# Designing an antibody Fv against ribonuclease VapC

VapC is a bacterial ribonuclease. The site considered here combines helices with a stretch of loop and strand near its C-terminus.

Target sequence: MNKFVLDASVVLAFLNREPGFETIAALLEEAAISAVNVAEAATKLADKGANRIQETIRELKLEIMDFDEHLAYRAAALRRATRKTGLSLGDRACLATAQKLGVPAVTADRKWAQLRLDVEIQVVR

Starting antibody Fv: VH: QVQLQESGPGLVKPSQTLSLTCSFSGFSLSTSYVRVGWIRQPSGKGLEWLAHISFRWPDLYNPSLKSRLTISKDTSKNQVSLKITSVTAADTAVYFCARRSGDGPTFNSWGQGTLVTVSS VL: DIQMTQSTSSLSASVGDRVTITCRASQSVYGDLNWYQQKPGKAVKLLIYWNNKLQSGVPSRFSGSGSGTDYTLTISSLQQEDFATYFCQQTLELPYTFGQGTKLEIK

Predicted complex (target, then binder):
């Protein structure tokens, strides 16, 4: 089963070969991602004029998790605890998906390290 | 087979520090994304979540009690400990440790509990 | 904090009865709700998680339902071993709060 849930920043860091991308490569084999975070990553790739976006994301072989009604309300409930940190809906979708699966959320965004939530957060940089 | 067992002092005097230990078997904090937590039950009352701990992630505490609680672990001994400082009679309760894993924040295995009485 | 209220502190029923135990949250919890069984001298047992999911090893006579702020635990045909206290717990946000409990007494 999946051992991690990735946010869009991790996917983009890997695709851009940012420093530390080799560590991210090891995570991909056992990782899931919310469809909301797929939309974010795909949007960023499209903004940069990338071709073959869907194929590029599919080659990562992540388990793409639907963002259903249960997750929607859990993401909404995370707003209070994350308001001061400024997390987006996409960030809260990642966190809610990780909570549902009972596994860590993985991000390249250091501001997540200050969160006190019932989900383990791993920051890759 | 997952098993948890609490141990504690039985009796503690007011203003002292209460120390509890949860010993468990059938799982390890280091090999899974599991948490062990503490829940208490005053006599004839409901359950109150206190804290929980995992292998790598920061400890989480009930905000109303946070200033008096410290949770810690010894992963090599499969033990989790809780300290409550400055105890009063209101801290008299049965104390449980419980494991949660998978499927969200659900405590799916519990110890049998240990009674702690705060009395002068 | 989200407050969980079990308005009935105890109830009595006979073996074979259908029993319902209710739980109300102070705000919507969107199905993030568990039910537990507590018997004297025994470890607390998880029965139902996420509103209506039956924990492995729990008899199918137990079921959960509800939405928003109002949730119920149902025992479809009460058995002698179901004498216990039942607690609900919201699992939406910290601190994960519990109801006060409903003690089920069997005639």
């Amino acid at each position: 089963m999946n051992k991690f849930v990735l946010d869009a920043s991790v996917v983009l860091a890997f695709l851009n070969r940012e420093p530390g991308f080799e560590t991210i490569a090891a995570l991909l084999e056992e990782a899931a991602i919310s469809a909301v975070n797929v939309a974010e990553a795909a949007t960023k790739l499209a903004d940069k004029g990338a071709n073959r976006i869907q194929e590029t994301i599919r080659e990562l072989k992540l388990e793409i998790m639907d963002f259903d009604e249960h997750l929607a309300y859990r993401a909404a409930a995370l707003r209070r605890a994350t308001r001061k940190t400024g997390l987006s809906l996409g960030d809260r979708a990642c966190l809610a998906t990780a909570q549902k699966l009972g596994v860590p959320a993985v991000t390249a965004d250091r501001k997540w390290a200050q969160l006190r939530l019932d989900v383990e957060i791993q920051v890759v940089r | 087979q997952v098993q948890l067992q609490e141990s504690g002092p039985g009796l503690v005097k007011p203003s002292q520090t209460l120390s509890l230990t949860c010993s468990f078997s059938g799982f390890s904090l280091s090999t899974s994304y599991v948490r062990v937590g503490w829940i208490r039950q005053p006599s004839g009352k409901g359950l109150e979540w206190l804290a929980h701990i995992s292998f790598r992630w920061p400890d989480l505490y009930n905000p109303s009690l946070k200033s008096r609680l410290t949770i810690s672990k010894d992963t090599s001994k499969n033990q989790v400990s809780l300290k409550i400082t400055s105890v009063t009679a209101a801290d008299t309760a049965v104390y449980f440790c419980a494991r949660r894993s998978g499927d969200g924040p659900t405590f799916n295995s519990w110890g049998q509990g240990t009674l702690v009485t705060v009395s002068s | 904090d989200i407050q969980m209220t079990q308005s009935t502190s105890s109830l009595s029923a006979s073996v074979g009865d259908r029993v319902t135990i209710t739980c109300r949250a102070s705000q919507s919890v969107y199905g993030d709700l568990n039910w537990y069984q507590q018997k004297p001298g025994k470890a607390v047992k998880l029965l139902i998680y996420w509103n209506n999911k039956l924990q492995s090893g729990v008899p199918s006579r137990f079921s959960g339902s509800g939405s928003g702020t109002d949730y119920t635990l149902t025992i479809s045909s009460l058995q002698q071993e179901d004498f216990a206290t039942y607690f609900c717990q919201q699992t939406l946000e910290l601190p994960y709060t519990f109801g006060q409990g409903t003690k089920l007494e069997i005639k």

Binder residues are marked HC (heavy chain) or LC (light chain) and numbered sequentially along each chain; unmarked residues belong to the target. All structures and outcomes are predictions rather than measurements, and real binding may differ.

## Step 1

Q: What do LC Trp50Ser in CDR-L2 and LC Glu93Leu in CDR-L3 do to the starting design?

A: Computed binding stays about level, and neither mutation is kept. LC Trp50 rests against His70, whereas serine finds no lasting partner. LC Leu93 trades a salt bridge with Arg80 for packing on Ala77, and HC Arg35 stops packing against Asp118. The new nonpolar contact may offset these losses.

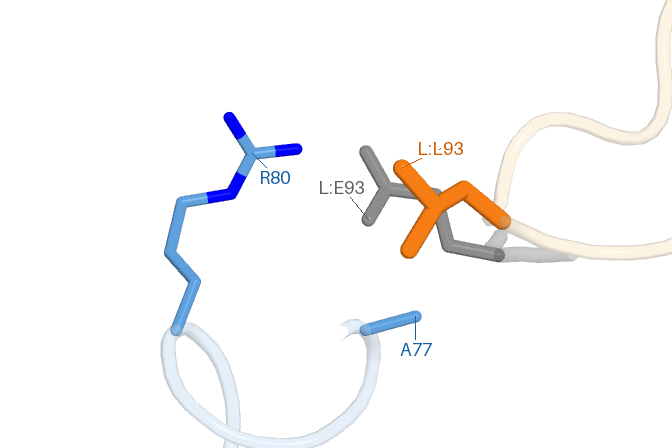
LC Glu93Leu beside Ala77 and Arg80, with the old side chain gray, the new one orange and target residues blue. The close-ups each come from a single predicted structure, whose polar contacts are dashed; only those that persist from model to model count as bonds in the text.

## Step 2

Q: How does HC Pro105Leu, in CDR-H3, fare?

A: It is predicted to bind more tightly and becomes the best design so far. Proline only grazes Arg74 and Asp118. Leucine settles against Gly102, and HC Trp57 gains contact with Val119. A longer, more flexible side chain probably fits this space better.

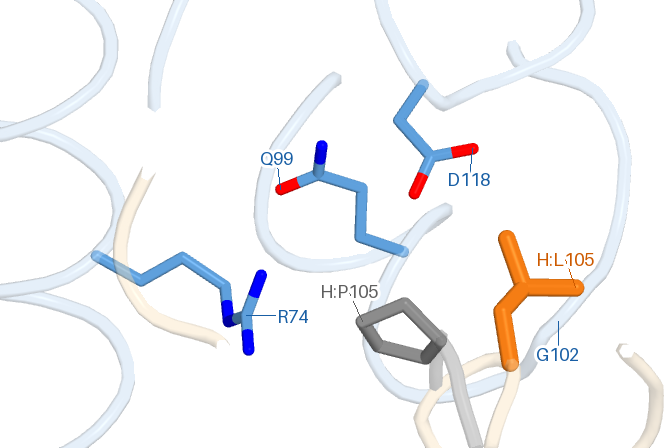
HC Pro105Leu with Arg74, Gln99, Gly102 and Asp118.

## Step 3

Q: What follows from LC Thr91Leu, in CDR-L3?

A: Computed binding drops sharply, so threonine stays. Its backbone hydrogen-bonds to Arg74; with leucine, the complex cannot be modelled reliably. A larger, purely hydrophobic group may be hard to accommodate beside that charged arginine.

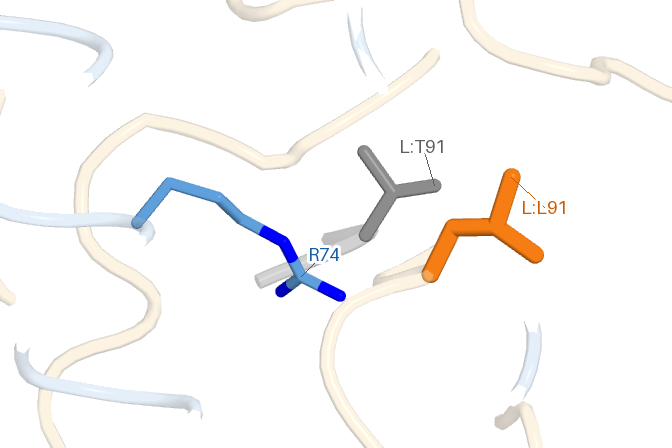
LC Thr91Leu beside Arg74.

## Step 4

Q: What happens with HC Arg35Asn in CDR-H1 and HC Trp57Ile in CDR-H2?

A: Predicted binding hardly moves, and the pair is set aside. Asparagine loses the arginine's salt bridge to Asp118. Isoleucine still lies against Val119 and Glu120, but lacks tryptophan's contact with Ile121 and its hydrogen bonds to the backbone of Leu117 and Val119. The contacts do not explain why this costs so little.

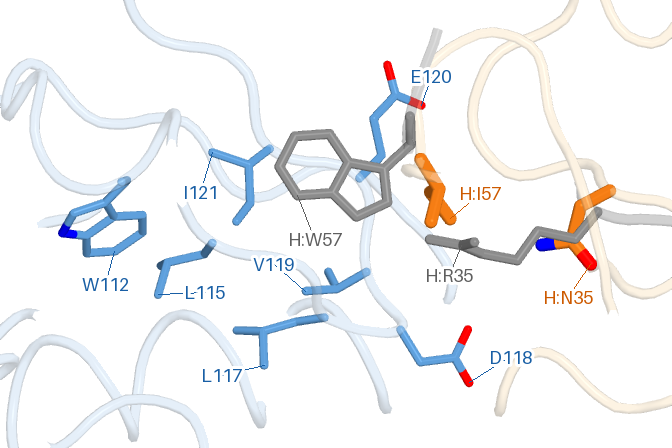
HC Trp57Ile and HC Arg35Asn with the target segment from Leu117 to Ile121.

## Step 5

Q: What is the effect of HC Gly104Asn, in CDR-H3, together with LC Glu93Ala?

A: The pair is expected to hurt badly and is dropped. Beforehand, HC Gly104 shares a backbone hydrogen bond with Lys100, and LC Glu93 pairs with Arg80. Afterwards, the antibody's placement is uncertain. Losing that salt bridge is tolerated in step 1, so suspicion falls on replacing the small, flexible glycine, though neither mutation is tested alone.

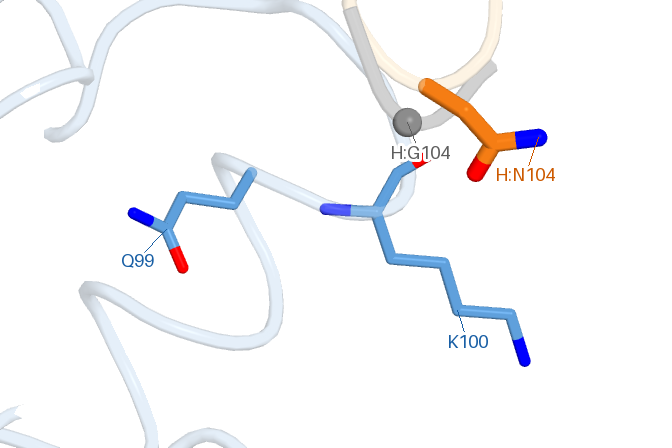
HC Gly104Asn with Gln99 and Lys100.

## Step 6

Q: How do HC Tyr33Phe in CDR-H1 and HC Leu60Val in CDR-H2 compare with the best design so far?

A: This variant is predicted to bind far more weakly and is discarded. The tyrosine lies against Pro104 and the leucine against Asp118. One mutation removes a hydroxyl and the other shortens a side chain, but without a trustworthy model of the new complex, neither can be singled out.

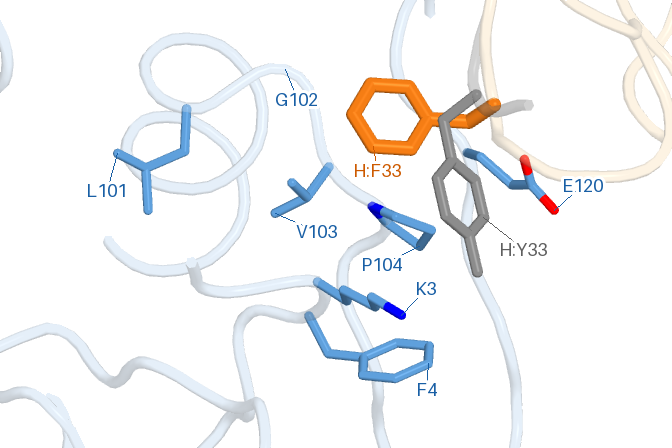
HC Tyr33Phe with nearby target residues, including Lys3 and Pro104.

## Step 7

Q: What does HC Arg100Asn do in CDR-H3?

A: Computed binding falls steeply, and arginine is retained. It forms a salt bridge with Asp118, while the asparagine variant has no dependable bound arrangement. A shorter, neutral side chain probably lacks both the reach and the charge to pair with that carboxylate.

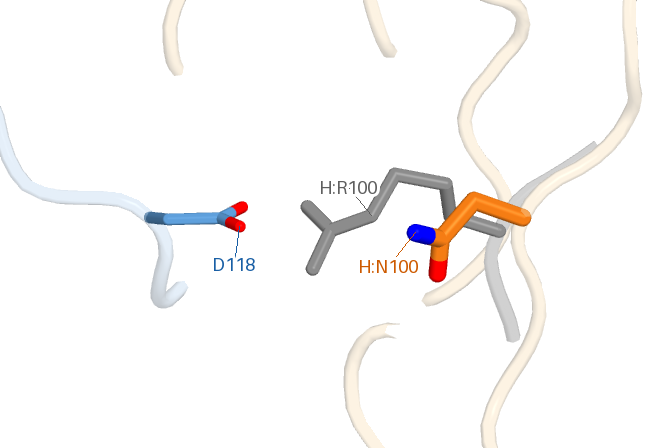
HC Arg100Asn beside Asp118.

## Step 8

Q: What comes of HC Pro58His, in CDR-H2?

A: It is expected to help and is carried forward. Histidine preserves proline's packing on Arg116 and adds a hydrogen bond to it. The backbone of HC Asp59 also bonds to Arg116, although HC Gly104 loses its bond with Lys100. The gain plausibly comes from a ring that can both pack and hydrogen-bond.

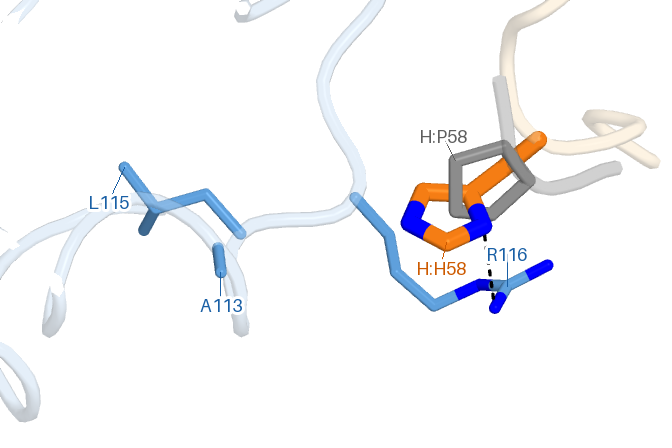
HC Pro58His with Ala113, Leu115 and Arg116.

## Step 9

Q: How does the design respond to HC Arg35Tyr with HC Leu105Gln?

A: Predicted binding is about the same, so neither is adopted. Tyrosine gives up the Asp118 salt bridge and merely brushes Val119 and Glu120. HC Leu105 only skims Arg74 and Asp118 in the best design so far, whereas glutamine hydrogen-bonds to both. The polar gain and loss may cancel.

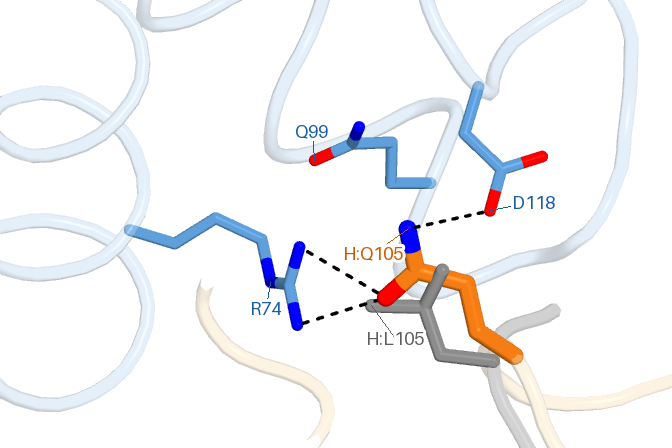
HC Leu105Gln with Arg74, Gln99 and Asp118.

## Step 10

Q: What is the result of HC Tyr33Asp?

A: Little changes in computed binding, and tyrosine stays. Its ring lies against Lys3, Val103 and Pro104, while aspartate scarcely reaches Gly102. That packing seems dispensable, which hints, without proof, that HC Leu60Val contributes to the loss in step 6.

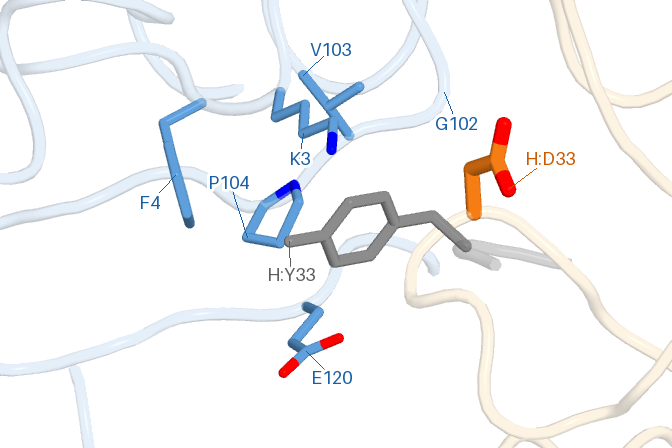
HC Tyr33Asp with target residues including Lys3, Gly102, Val103 and Pro104.

## Step 11

Q: What do HC Asp103Pro in CDR-H3 and LC Asp32Ser in CDR-L1 do together?

A: Computed binding goes up, and both join the best design so far. HC Asp103 lightly touches Lys100; proline brushes the stretch from Gln99 to Gly102. LC Ser32 replaces a hydrogen bond to His70 and a salt bridge to Arg74 with a hydrogen bond to Arg74. Elsewhere, HC Arg35 bonds to the backbone of Asp118, HC His58 bonds to that of Ala113, and HC Trp57 packs against Ala113. Proline may steady the loop and help seat the antibody, but the mutations' effects cannot be separated.

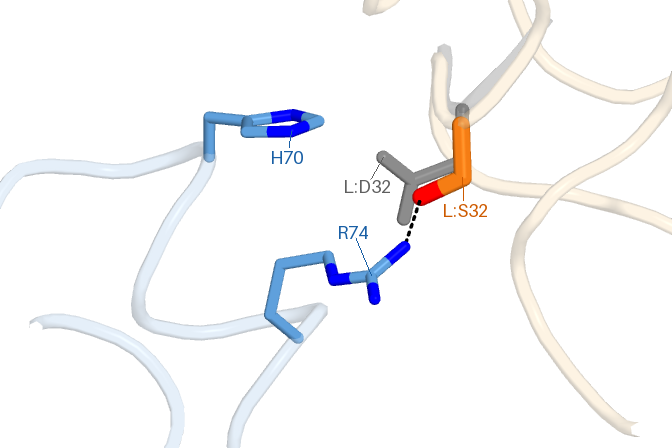
LC Asp32Ser with His70 and Arg74.

## Step 12

Q: Where does LC Ser32Glu leave the design?

A: It is predicted to bind about as tightly, so serine remains. Glutamate turns the hydrogen bond with Arg74 into a salt bridge, and both packs against and hydrogen-bonds to His70. However, HC Gly104 and HC Leu105 lose contacts with Gln99, and HC Arg100 stops packing on Asp118. Local gains appear to be paid for elsewhere.

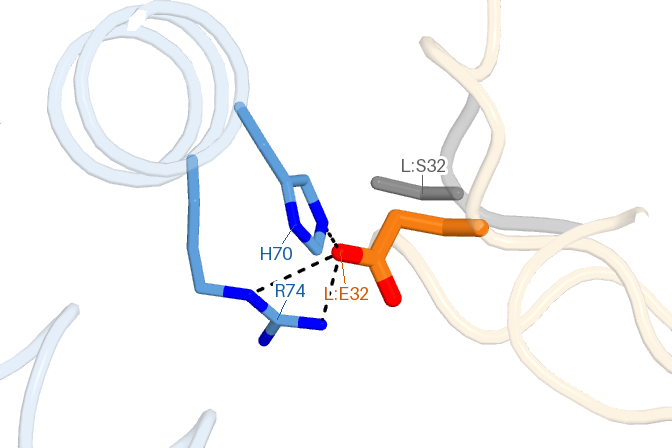
LC Ser32Glu with His70 and Arg74.

## Step 13

Q: How do LC Thr91Asp and LC Glu93Tyr fare as a pair?

A: The variant is predicted to bind more tightly, and both mutations are kept. LC Asp91 retains the backbone hydrogen bond to Arg74 and adds a salt bridge, which leucine in step 3 cannot offer. LC Tyr93 exchanges the Arg80 salt bridge for packing along Ala77 and Arg80. LC Leu92 also gains contact with Arg74, and HC Tyr33 with Lys3. Charge pairing and broader coverage of the helix may both contribute.

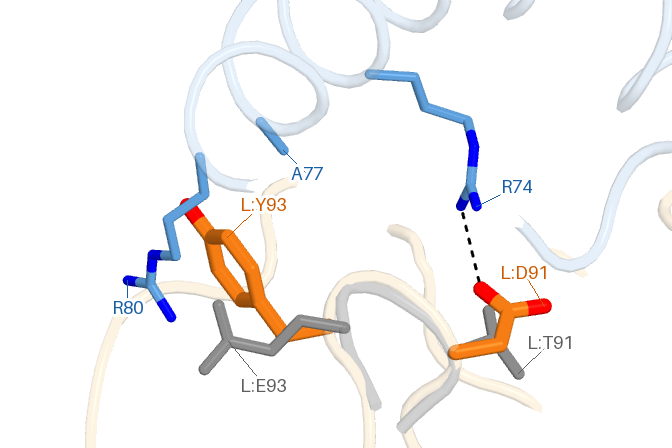
LC Glu93Tyr and LC Thr91Asp with Arg74, Ala77 and Arg80.

## Step 14

Q: What happens with HC Tyr33Trp and HC His58Tyr?

A: Computed binding is essentially unchanged, and the pair is left out. Tryptophan keeps contact with Pro104 but loses Lys3. HC Tyr58 still bonds to the Ala113 backbone and lies against Arg116, but swaps the hydrogen bond to Arg116 for packing on Leu115. The larger rings seem only to exchange comparable contacts.

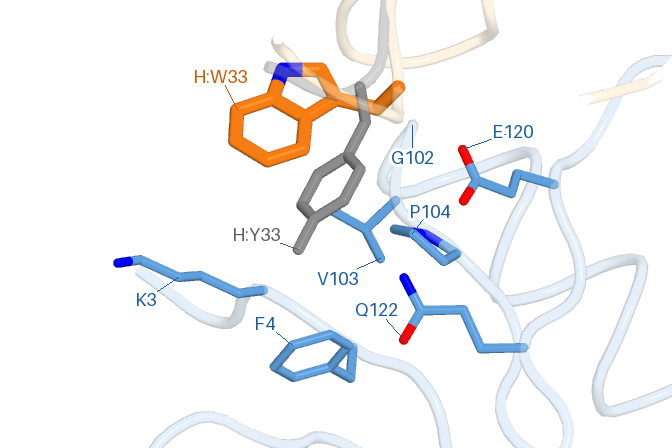
HC Tyr33Trp with surrounding target residues, including Lys3 and Pro104.

## Step 15

Q: What is the effect of LC Gln27Asp, in CDR-L1?

A: It is expected to make little difference and is not kept. Neither side chain holds a stable contact with the target, so the added charge presumably goes unused.

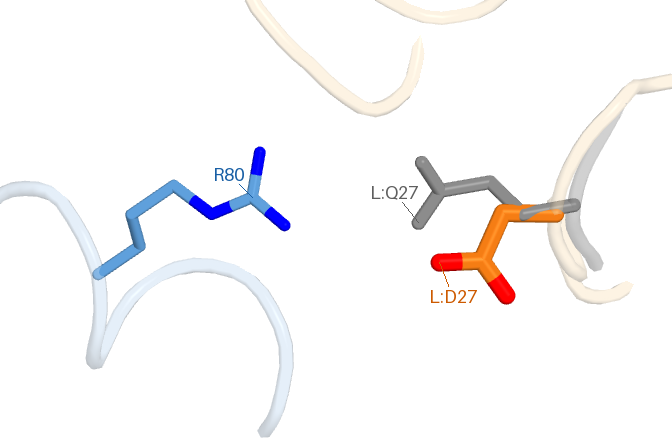
LC Gln27Asp shown with Arg80.

## Step 16

Q: What follows from HC Gly104Asp?

A: Computed binding goes down, and glycine stays. Its backbone hydrogen-bonds to those of Gln99 and Lys100. Aspartate keeps the Lys100 bond and adds a salt bridge there, but loses the Gln99 bond. LC Trp50 also comes away from Gln99 and Lys100, and LC Tyr30 loses its backbone bond to His70. A side chain here probably disturbs the close fit, consistent with step 5.

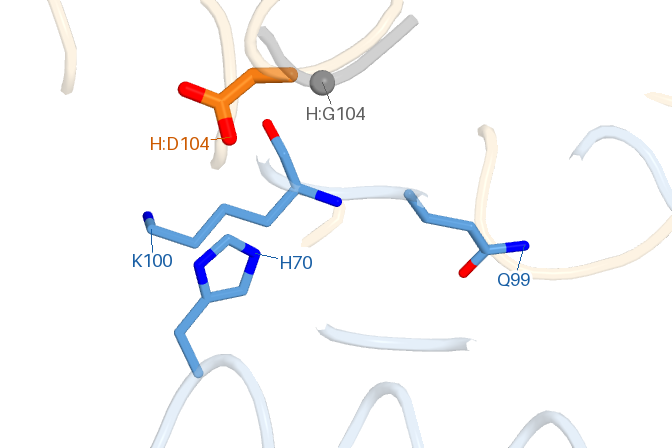
HC Gly104Asp with His70, Gln99 and Lys100.

## What this target wants from a binder

The best design overall comes from step 13 and is predicted to bind far more tightly than the start. It carries HC Pro58His, HC Asp103Pro, HC Pro105Leu, LC Asp32Ser, LC Thr91Asp and LC Glu93Tyr, and its interface is modelled with confidence.

Final sequence: VH: QVQLQESGPGLVKPSQTLSLTCSFSGFSLSTSYVRVGWIRQPSGKGLEWLAHISFRWHDLYNPSLKSRLTISKDTSKNQVSLKITSVTAADTAVYFCARRSGPGLTFNSWGQGTLVTVSS VL: DIQMTQSTSSLSASVGDRVTITCRASQSVYGSLNWYQQKPGKAVKLLIYWNNKLQSGVPSRFSGSGSGTDYTLTISSLQQEDFATYFCQQDLYLPYTFGQGTKLEIK

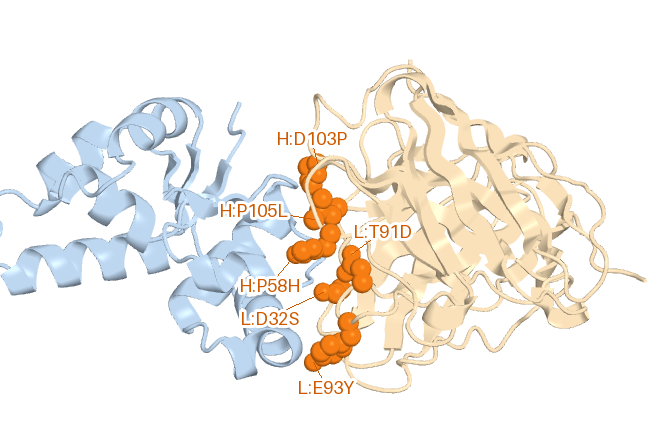
The whole final complex, with the target pale blue, the binder pale orange and side chains that differ from the start as orange spheres.

The predictions favor surrounding Asp118 with positive charge and hydrogen bonds. HC Arg100 appears central, supported by HC His52, LC Tyr96 and the more replaceable HC Arg35. Along the same loop, they favor a hydrogen-bonding ring at HC position 58 against Arg116, with HC Leu60 and HC Trp57 packing alongside. From Gln99 to Gly102, they favor a close backbone approach by HC Gly104 and packing by HC Leu105.

On the helix bearing Arg74, the favored combination is an acidic LC Asp91 with an aromatic LC Tyr93 across Ala77 and Arg80. Polar LC Ser32 also serves Arg74, though its predicted benefit is seen only together with HC Pro103.

The predictions argue against asparagine at HC position 100, leucine at LC position 91, a side chain at HC position 104, and combining HC Tyr33Phe with HC Leu60Val. They give no advantage to an extra salt bridge that comes at the expense of neighboring contacts.